# Shaping a minibinder against a cupin protein

The target, a cupin domain-containing protein from Eubacteriales: MGNRKWEHLIISPDYIPPVMDDVRDDKGDIKTGRTLGQTYSSSDLFPDCKVNMSLSWFYEIPNKNPYVDEHVHDVDELVFFMPNYNGVEDDINAVWGEADFYIDGEPYTITKNTCIYCPAGVKHCPIVYKKIIRPHCFMTILLTSEYVREQAGKIVKNIGGKFIEVG

The starting minibinder, 66 residues long: SKAILERLTRDLEESRDLYDAVKSDPKSVATLNDDPTPEEDERYLAFLAKRMARLRANIRRVLAEN

Modelled complex:
Amino acid sequence: MGNRKWEHLIISPDYIPPVMDDVRDDKGDIKTGRTLGQTYSSSDLFPDCKVNMSLSWFYEIPNKNPYVDEHVHDVDELVFFMPNYNGVEDDINAVWGEADFYIDGEPYTITKNTCIYCPAGVKHCPIVYKKIIRPHCFMTILLTSEYVREQAGKIVKNIGGKFIEVG
Amino acid sequence: SKAILERLTRDLEESRDLYDAVKSDPKSVATLNDDPTPEEDERYLAFLAKRMARLRANIRRVLAEN
């Protein structure tokens, strides 16, 4: 344990193997081409923080496509698709690829630096990737400390990349 | 801080129970994920151990602040 007053507010996450089943290949192996998800805020990391936040980097289409099954949260969520920055002018506006993001069953095409607001109670996903021409960061922020979602009639928690059924 | 302490304690108990379940019979864990390999189970146990250590540290800190 660090002995400085505010050290507990600073984290460089250790290895967290959040293996998401939706990125495995036909043989069940983790598809290379994305980083494993990393959680930067959760109830166990920052107890006082009302935000759960995770991200991963994609540099090719995930093996499971459509990616992320349709689900809903009882809290607000922000979803980000952010291209890598290469240090050239207007790189933040670069097209990283093409994906359809579904909101309440309606597809919306995403190609560049994008934030999507998913209000509590609104079903969203899947994500259908059509191409990836440069890396993008896929990031989610939930306005609660603990990741919970309803999917396929079940309530699940995301604990280290496993979607554990609760109640 | 009472509510935070209760939540941390519940999360620690849940993590311990999950650790024990994965260690004794990982296929018995009710999850939406596909069945893991033994190597994935070992990595997940290591993750849960770190999670529990963090929860214990946070519980101690919250208790010391009250």

The site joined a stretch of target strands, from Val156 to Glu165, with an acidic loop around Asp44. The binder laid two helices across both, with Leu18, Tyr44, Phe47 and Arg51 gathered around target Ile159, while its connecting loop paired with the backbone of target Phe163 and Glu165.

All structures and shifts in binding came from computation, not experiment. Each mutant was built on and compared with the template, the best design up to that point.

## The connecting loop and the target's strands

A30W+N33Y+R43F+Y44E was predicted to destabilize the complex. In the binder's loop, Trp30 paired with target Phe163 instead of Glu165, and Tyr33 lost the asparagine's hydrogen bonds. On helix 2, Phe43 reached target Pro18, but Glu44 gave up the tyrosine's hold on Ile159. The whole binder shifted, and no single mutation could be blamed.

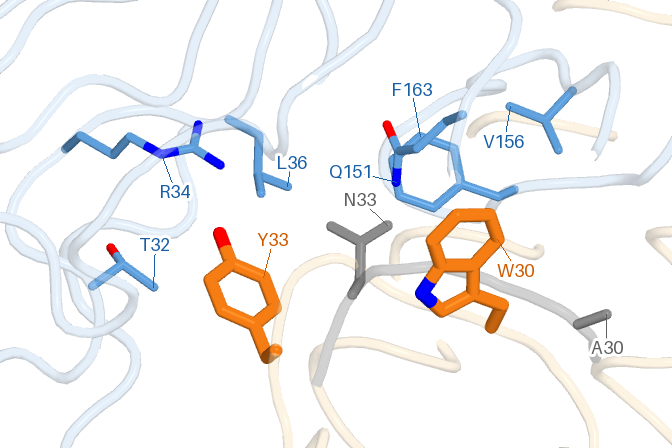
N33Y and A30W near target Val156 and Phe163, with the old binder laid onto the new pose, old side chains in gray, new ones in orange and target residues in blue. Dashes in these pictures mark polar contacts in a single prediction; only those that persist from model to model count as bonds in the text.

With A30K, predicted affinity rose. Like alanine, the loop's new lysine lay against target Glu165 and bonded to its backbone, while binder Thr31 traded a hydrogen bond to Phe163 for contact with Ile164. A positive side chain plausibly suited the nearby glutamate, although no salt bridge appeared. This mutant became the template.

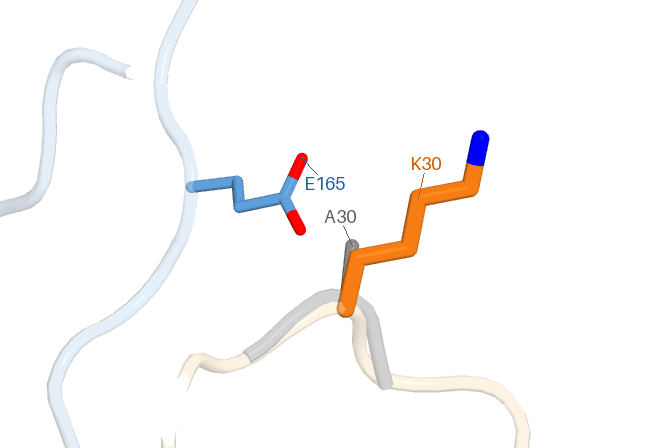
A30K beside target Glu165.

The calculation strongly disfavored L18Q+K30A+L32M+R51L. No reliable placement emerged, leaving only the old contacts as clues. The mutations put a polar group where helix 1 had met target Ile159 and Ile164, changed both loop residues that paired with the strand, and removed helix 2's salt bridge to Asp44.

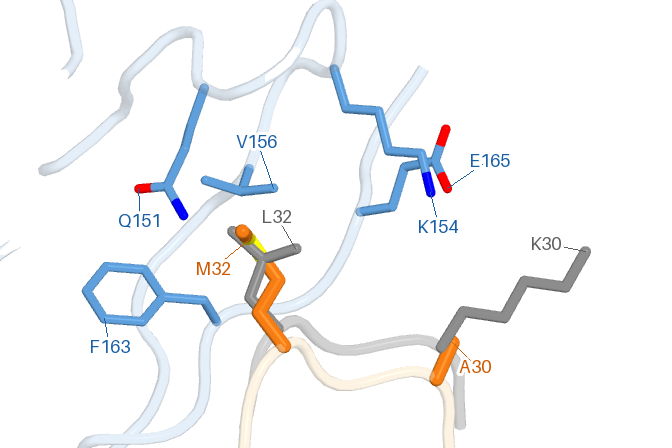
L32M and K30A with target Val156, Phe163 and Glu165.

E14L+L32F+R51Y+N58D was predicted to diminish binding greatly. Leu14 on helix 1 lost the salt bridge to target Lys157. On helix 2, Tyr51 replaced the salt bridge to target Asp44 with a hydrogen bond, and Asp58 lost a bond to that residue's backbone. Phe32 still touched target Val156 and Phe163, but the loop's backbone pairing was gone.

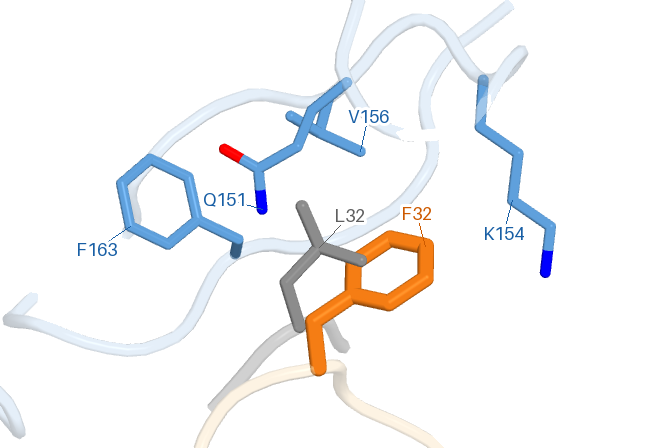
L32F with target Gln151, Val156 and Phe163.

## The helices over target Ile159 and Asp44

Predicted affinity fell steeply for L18F+P36E+Y44F+R51Y. Lacking a hydroxyl, binder Phe44 lost the hydrogen bond to target Ile159, and Tyr51 could not form the salt bridge to Asp44. Glu36 in the loop paired with target Lys162 but approached the negative Asp21. Phe18 kept the leucine's partners.

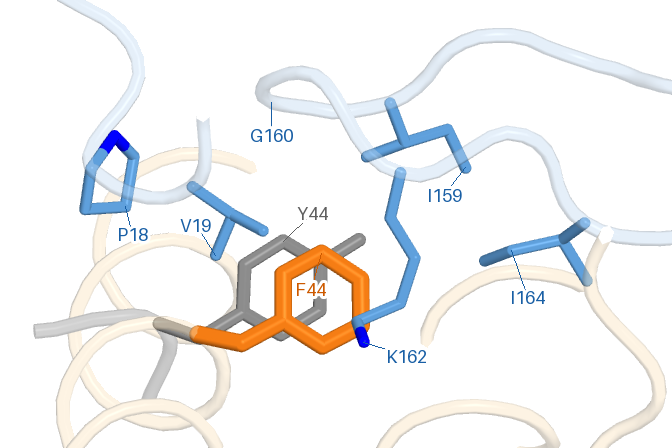
Y44F among target Ile159, Gly160, Lys162 and Ile164.

By the model, D11H+D34E+Y44R+L55K was much less likely to bind, and its position was uncertain. In the template, Asp11 on helix 1 had engaged target Ser43 and Lys157, Asp34 in the loop had met Asp21, and Leu55 on helix 2 had rested on Asp44. Arginine in place of Tyr44 may also have been repelled by target Lys162.

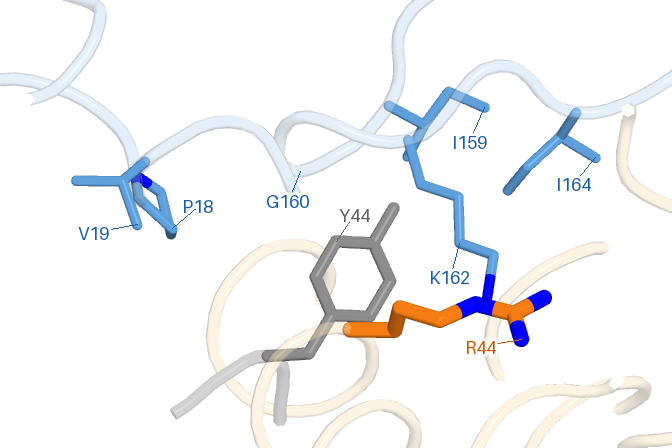
Y44R with target Pro18, Val19, Ile159 and Lys162.

R7L+L32W+R43F+R51L was predicted to destabilize the complex severely, and gave no trustworthy structure. Leucine side chains could reproduce neither the hydrogen bond from Arg7, on helix 1, to target Pro47 nor the salt bridge of Arg51. Tryptophan may have been too bulky for the place of Leu32 against target Val156 and Phe163.

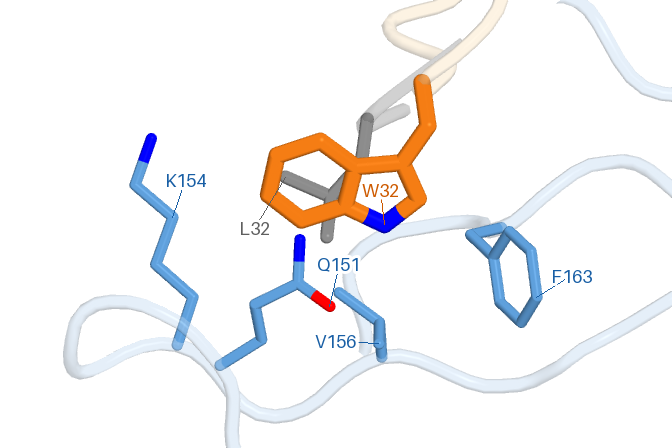
L32W with target Lys154, Val156 and Phe163.

I4K+E6K+T31S+F47S was predicted to boost binding. On helix 1, Lys4 added a salt bridge to target Asp48, which isoleucine had merely touched, while position 6 stayed off the interface. Ser31 kept the contact with target Ile164. On helix 2, Ser47 exchanged the ring's packing against target Pro18, Ile159 and Gly160 for a hydrogen bond to the Gly160 backbone. The new polar contacts may have outweighed hydrogen bonds lost by binder Asn33 and Asp34, though no mutation was tested alone. All four passed into the template.

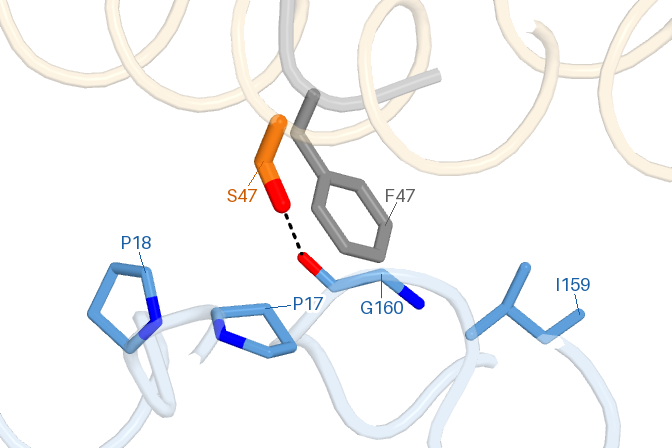
F47S near target Pro17, Pro18, Ile159 and Gly160.

L18I+L32Y+N33T+Y44W was heavily disfavored by the calculation. Binder Tyr32 and Trp44 kept their predecessors' contacts, and position 33 remained peripheral. However, Ile18 and Ser31 both lost touch with target Ile164, and Lys30 let go of Glu165, suggesting a poorer fit along the strand.

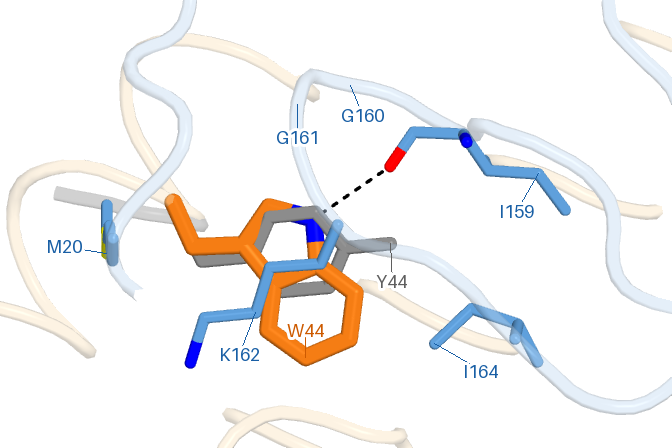
Y44W among target Ile159, Gly160, Lys162 and Ile164.

L18F alone sent predicted affinity sharply down. Phenylalanine touched target Ile159 and Ile164 just as leucine had, although binder Arg51 lost contact with Ile159. That small difference hardly explained so large a fall; perhaps the rigid ring fitted poorly against the branched isoleucines.

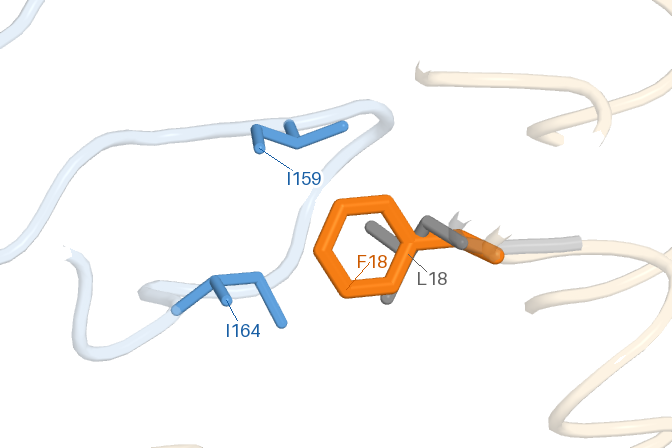
L18F against target Ile159 and Ile164.

## Charged contacts and the rim of the interface

N33D left predicted affinity about level. The loop asparagine had only grazed the target, whereas aspartate settled against target Asp21. Contact between two acids probably offered little, and binder Arg43 also neared the like-charged target Arg24. The template kept Asn33.

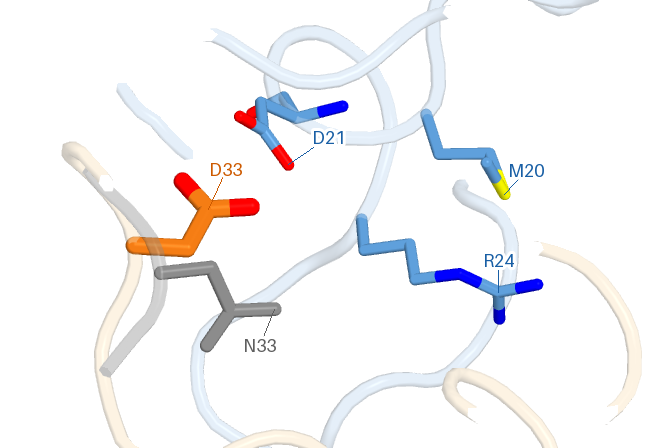
N33D near target Met20, Asp21 and Arg24.

The calculation was indifferent to A64V. Neither residue, near the end of helix 2, made lasting contact with the target, so the extra nonpolar surface presumably had nothing to cover. Alanine stayed.

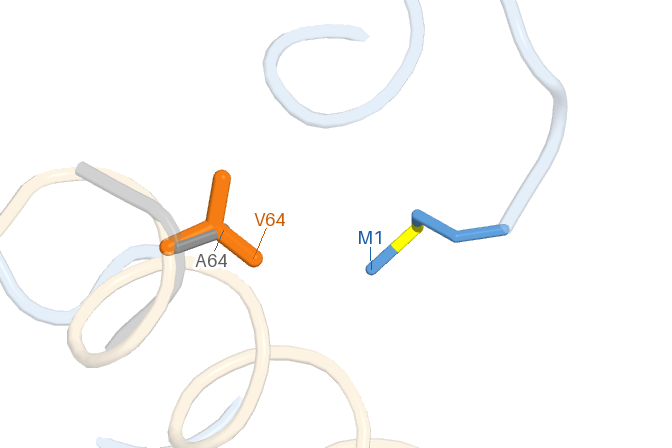
A64V with target Met1.

K30G was predicted to diminish binding. Glycine preserved the loop's backbone hydrogen bond to target Glu165 but lost the packing against it. Since lysine had also outperformed alanine, its side chain seemed to add something beyond the backbone bond, and glycine may additionally have loosened the loop.

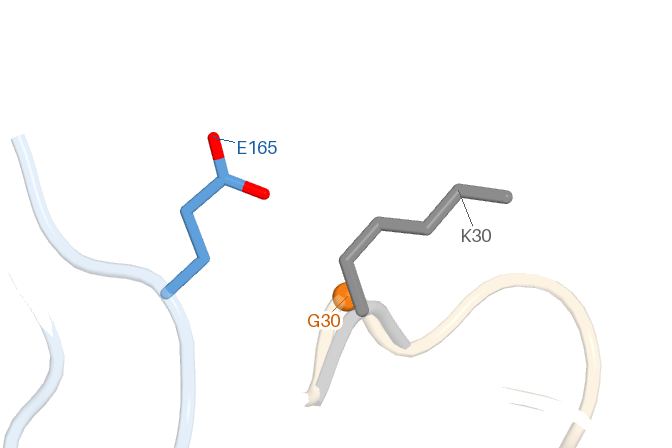
K30G beside target Glu165.

R51L made the design less likely to bind, by the model. Leucine still reached target Asp44 from helix 2, but lost the salt bridge and the contact with Ile159, while binder Asp11 now lay close to that same aspartate. Arginine probably served twice, offering a long chain for packing and a positive tip among acids.

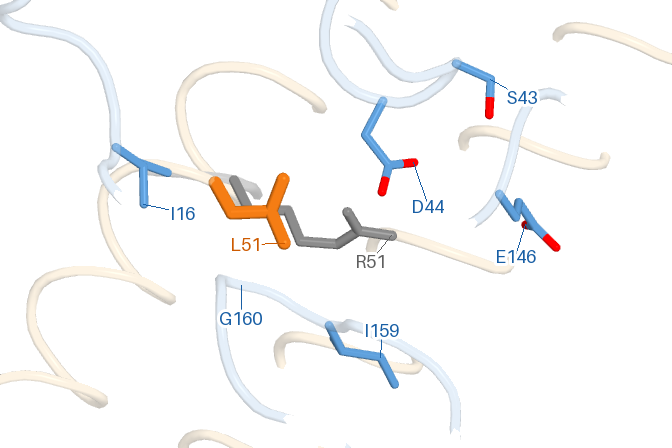
R51L with target Ser43, Asp44, Glu146 and Ile159.

Predicted binding held steady with R43L. At this helix 2 position, arginine had skimmed target Met20 and Val23, and leucine rested more fully on Met20. The nonpolar contact brought no evident gain and was not carried forward.

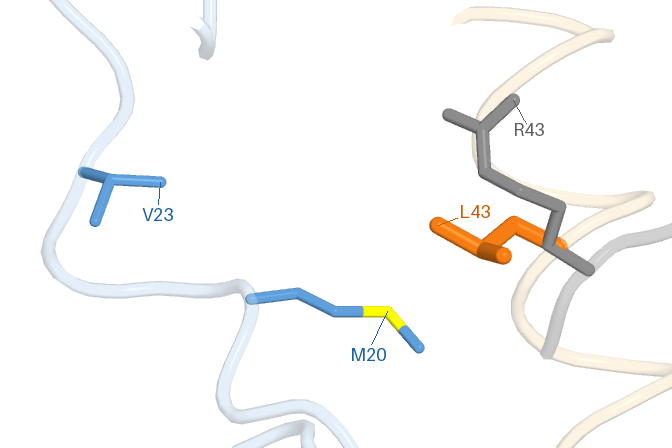
R43L near target Met20 and Val23.

L8M was neither favored nor disfavored by the calculation. On helix 1, methionine lay against target Pro47, which leucine had only brushed. Closer contact at the rim again seemed to matter little, and the template kept leucine.

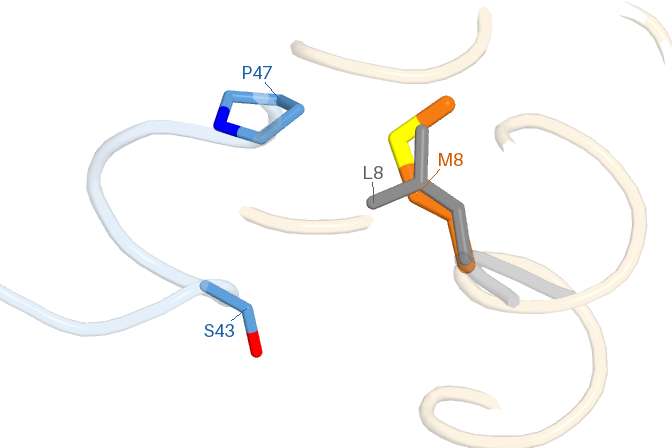
L8M near target Ser43 and Pro47.

For K30R+L32Y+R43Q+Y44K, predicted affinity fell a long way, and the binder could not be placed with confidence. Lys44 brought a positive charge where a ring had lain against target Lys162, and Tyr32 enlarged a residue seated on Val156 and Phe163. Either could have contributed, but the effects were not separable.

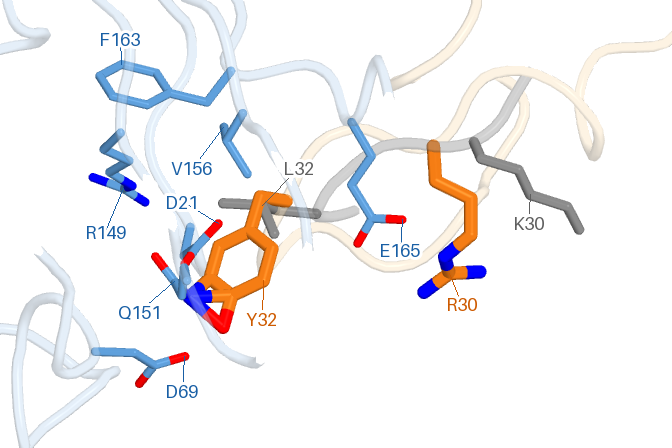
L32Y and K30R with target Val156, Phe163 and Glu165.

## The interface as a whole

The best design carried I4K+E6K+A30K+T31S+F47S. Its interface was confidently modelled, and it was predicted to bind far better than the starting design.

Its sequence: SKAKLKRLTRDLEESRDLYDAVKSDPKSVKSLNDDPTPEEDERYLASLAKRMARLRANIRRVLAEN

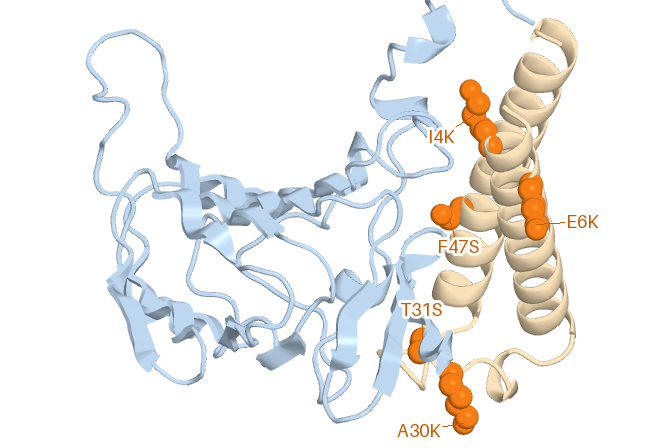
The final complex, with the target in pale blue, the binder in pale orange and side chains that differ from the start as orange spheres.

Along the target's strands, the predictions favored leucine at binder position 18, against Ile159 and Ile164, and lysine at 30, against Glu165. They also favored designs retaining Leu32, paired with target Phe163, and Tyr44, hydrogen-bonded to Ile159, although neither was ever mutated alone. At the acidic loop they favored positive charge: Arg51 facing target Asp44 and, less certainly, Lys4 facing Asp48. Lys4 and the small, hydrogen-bonding Ser47 were supported only as part of a group.

By the same predictions, the things to avoid were phenylalanine at binder position 18, a very small residue at 30, loss of the charge at 51, and probably aromatic bulk at 32 or any charge at 44. Extra contact from positions 8, 33 and 43 left predicted binding essentially unchanged.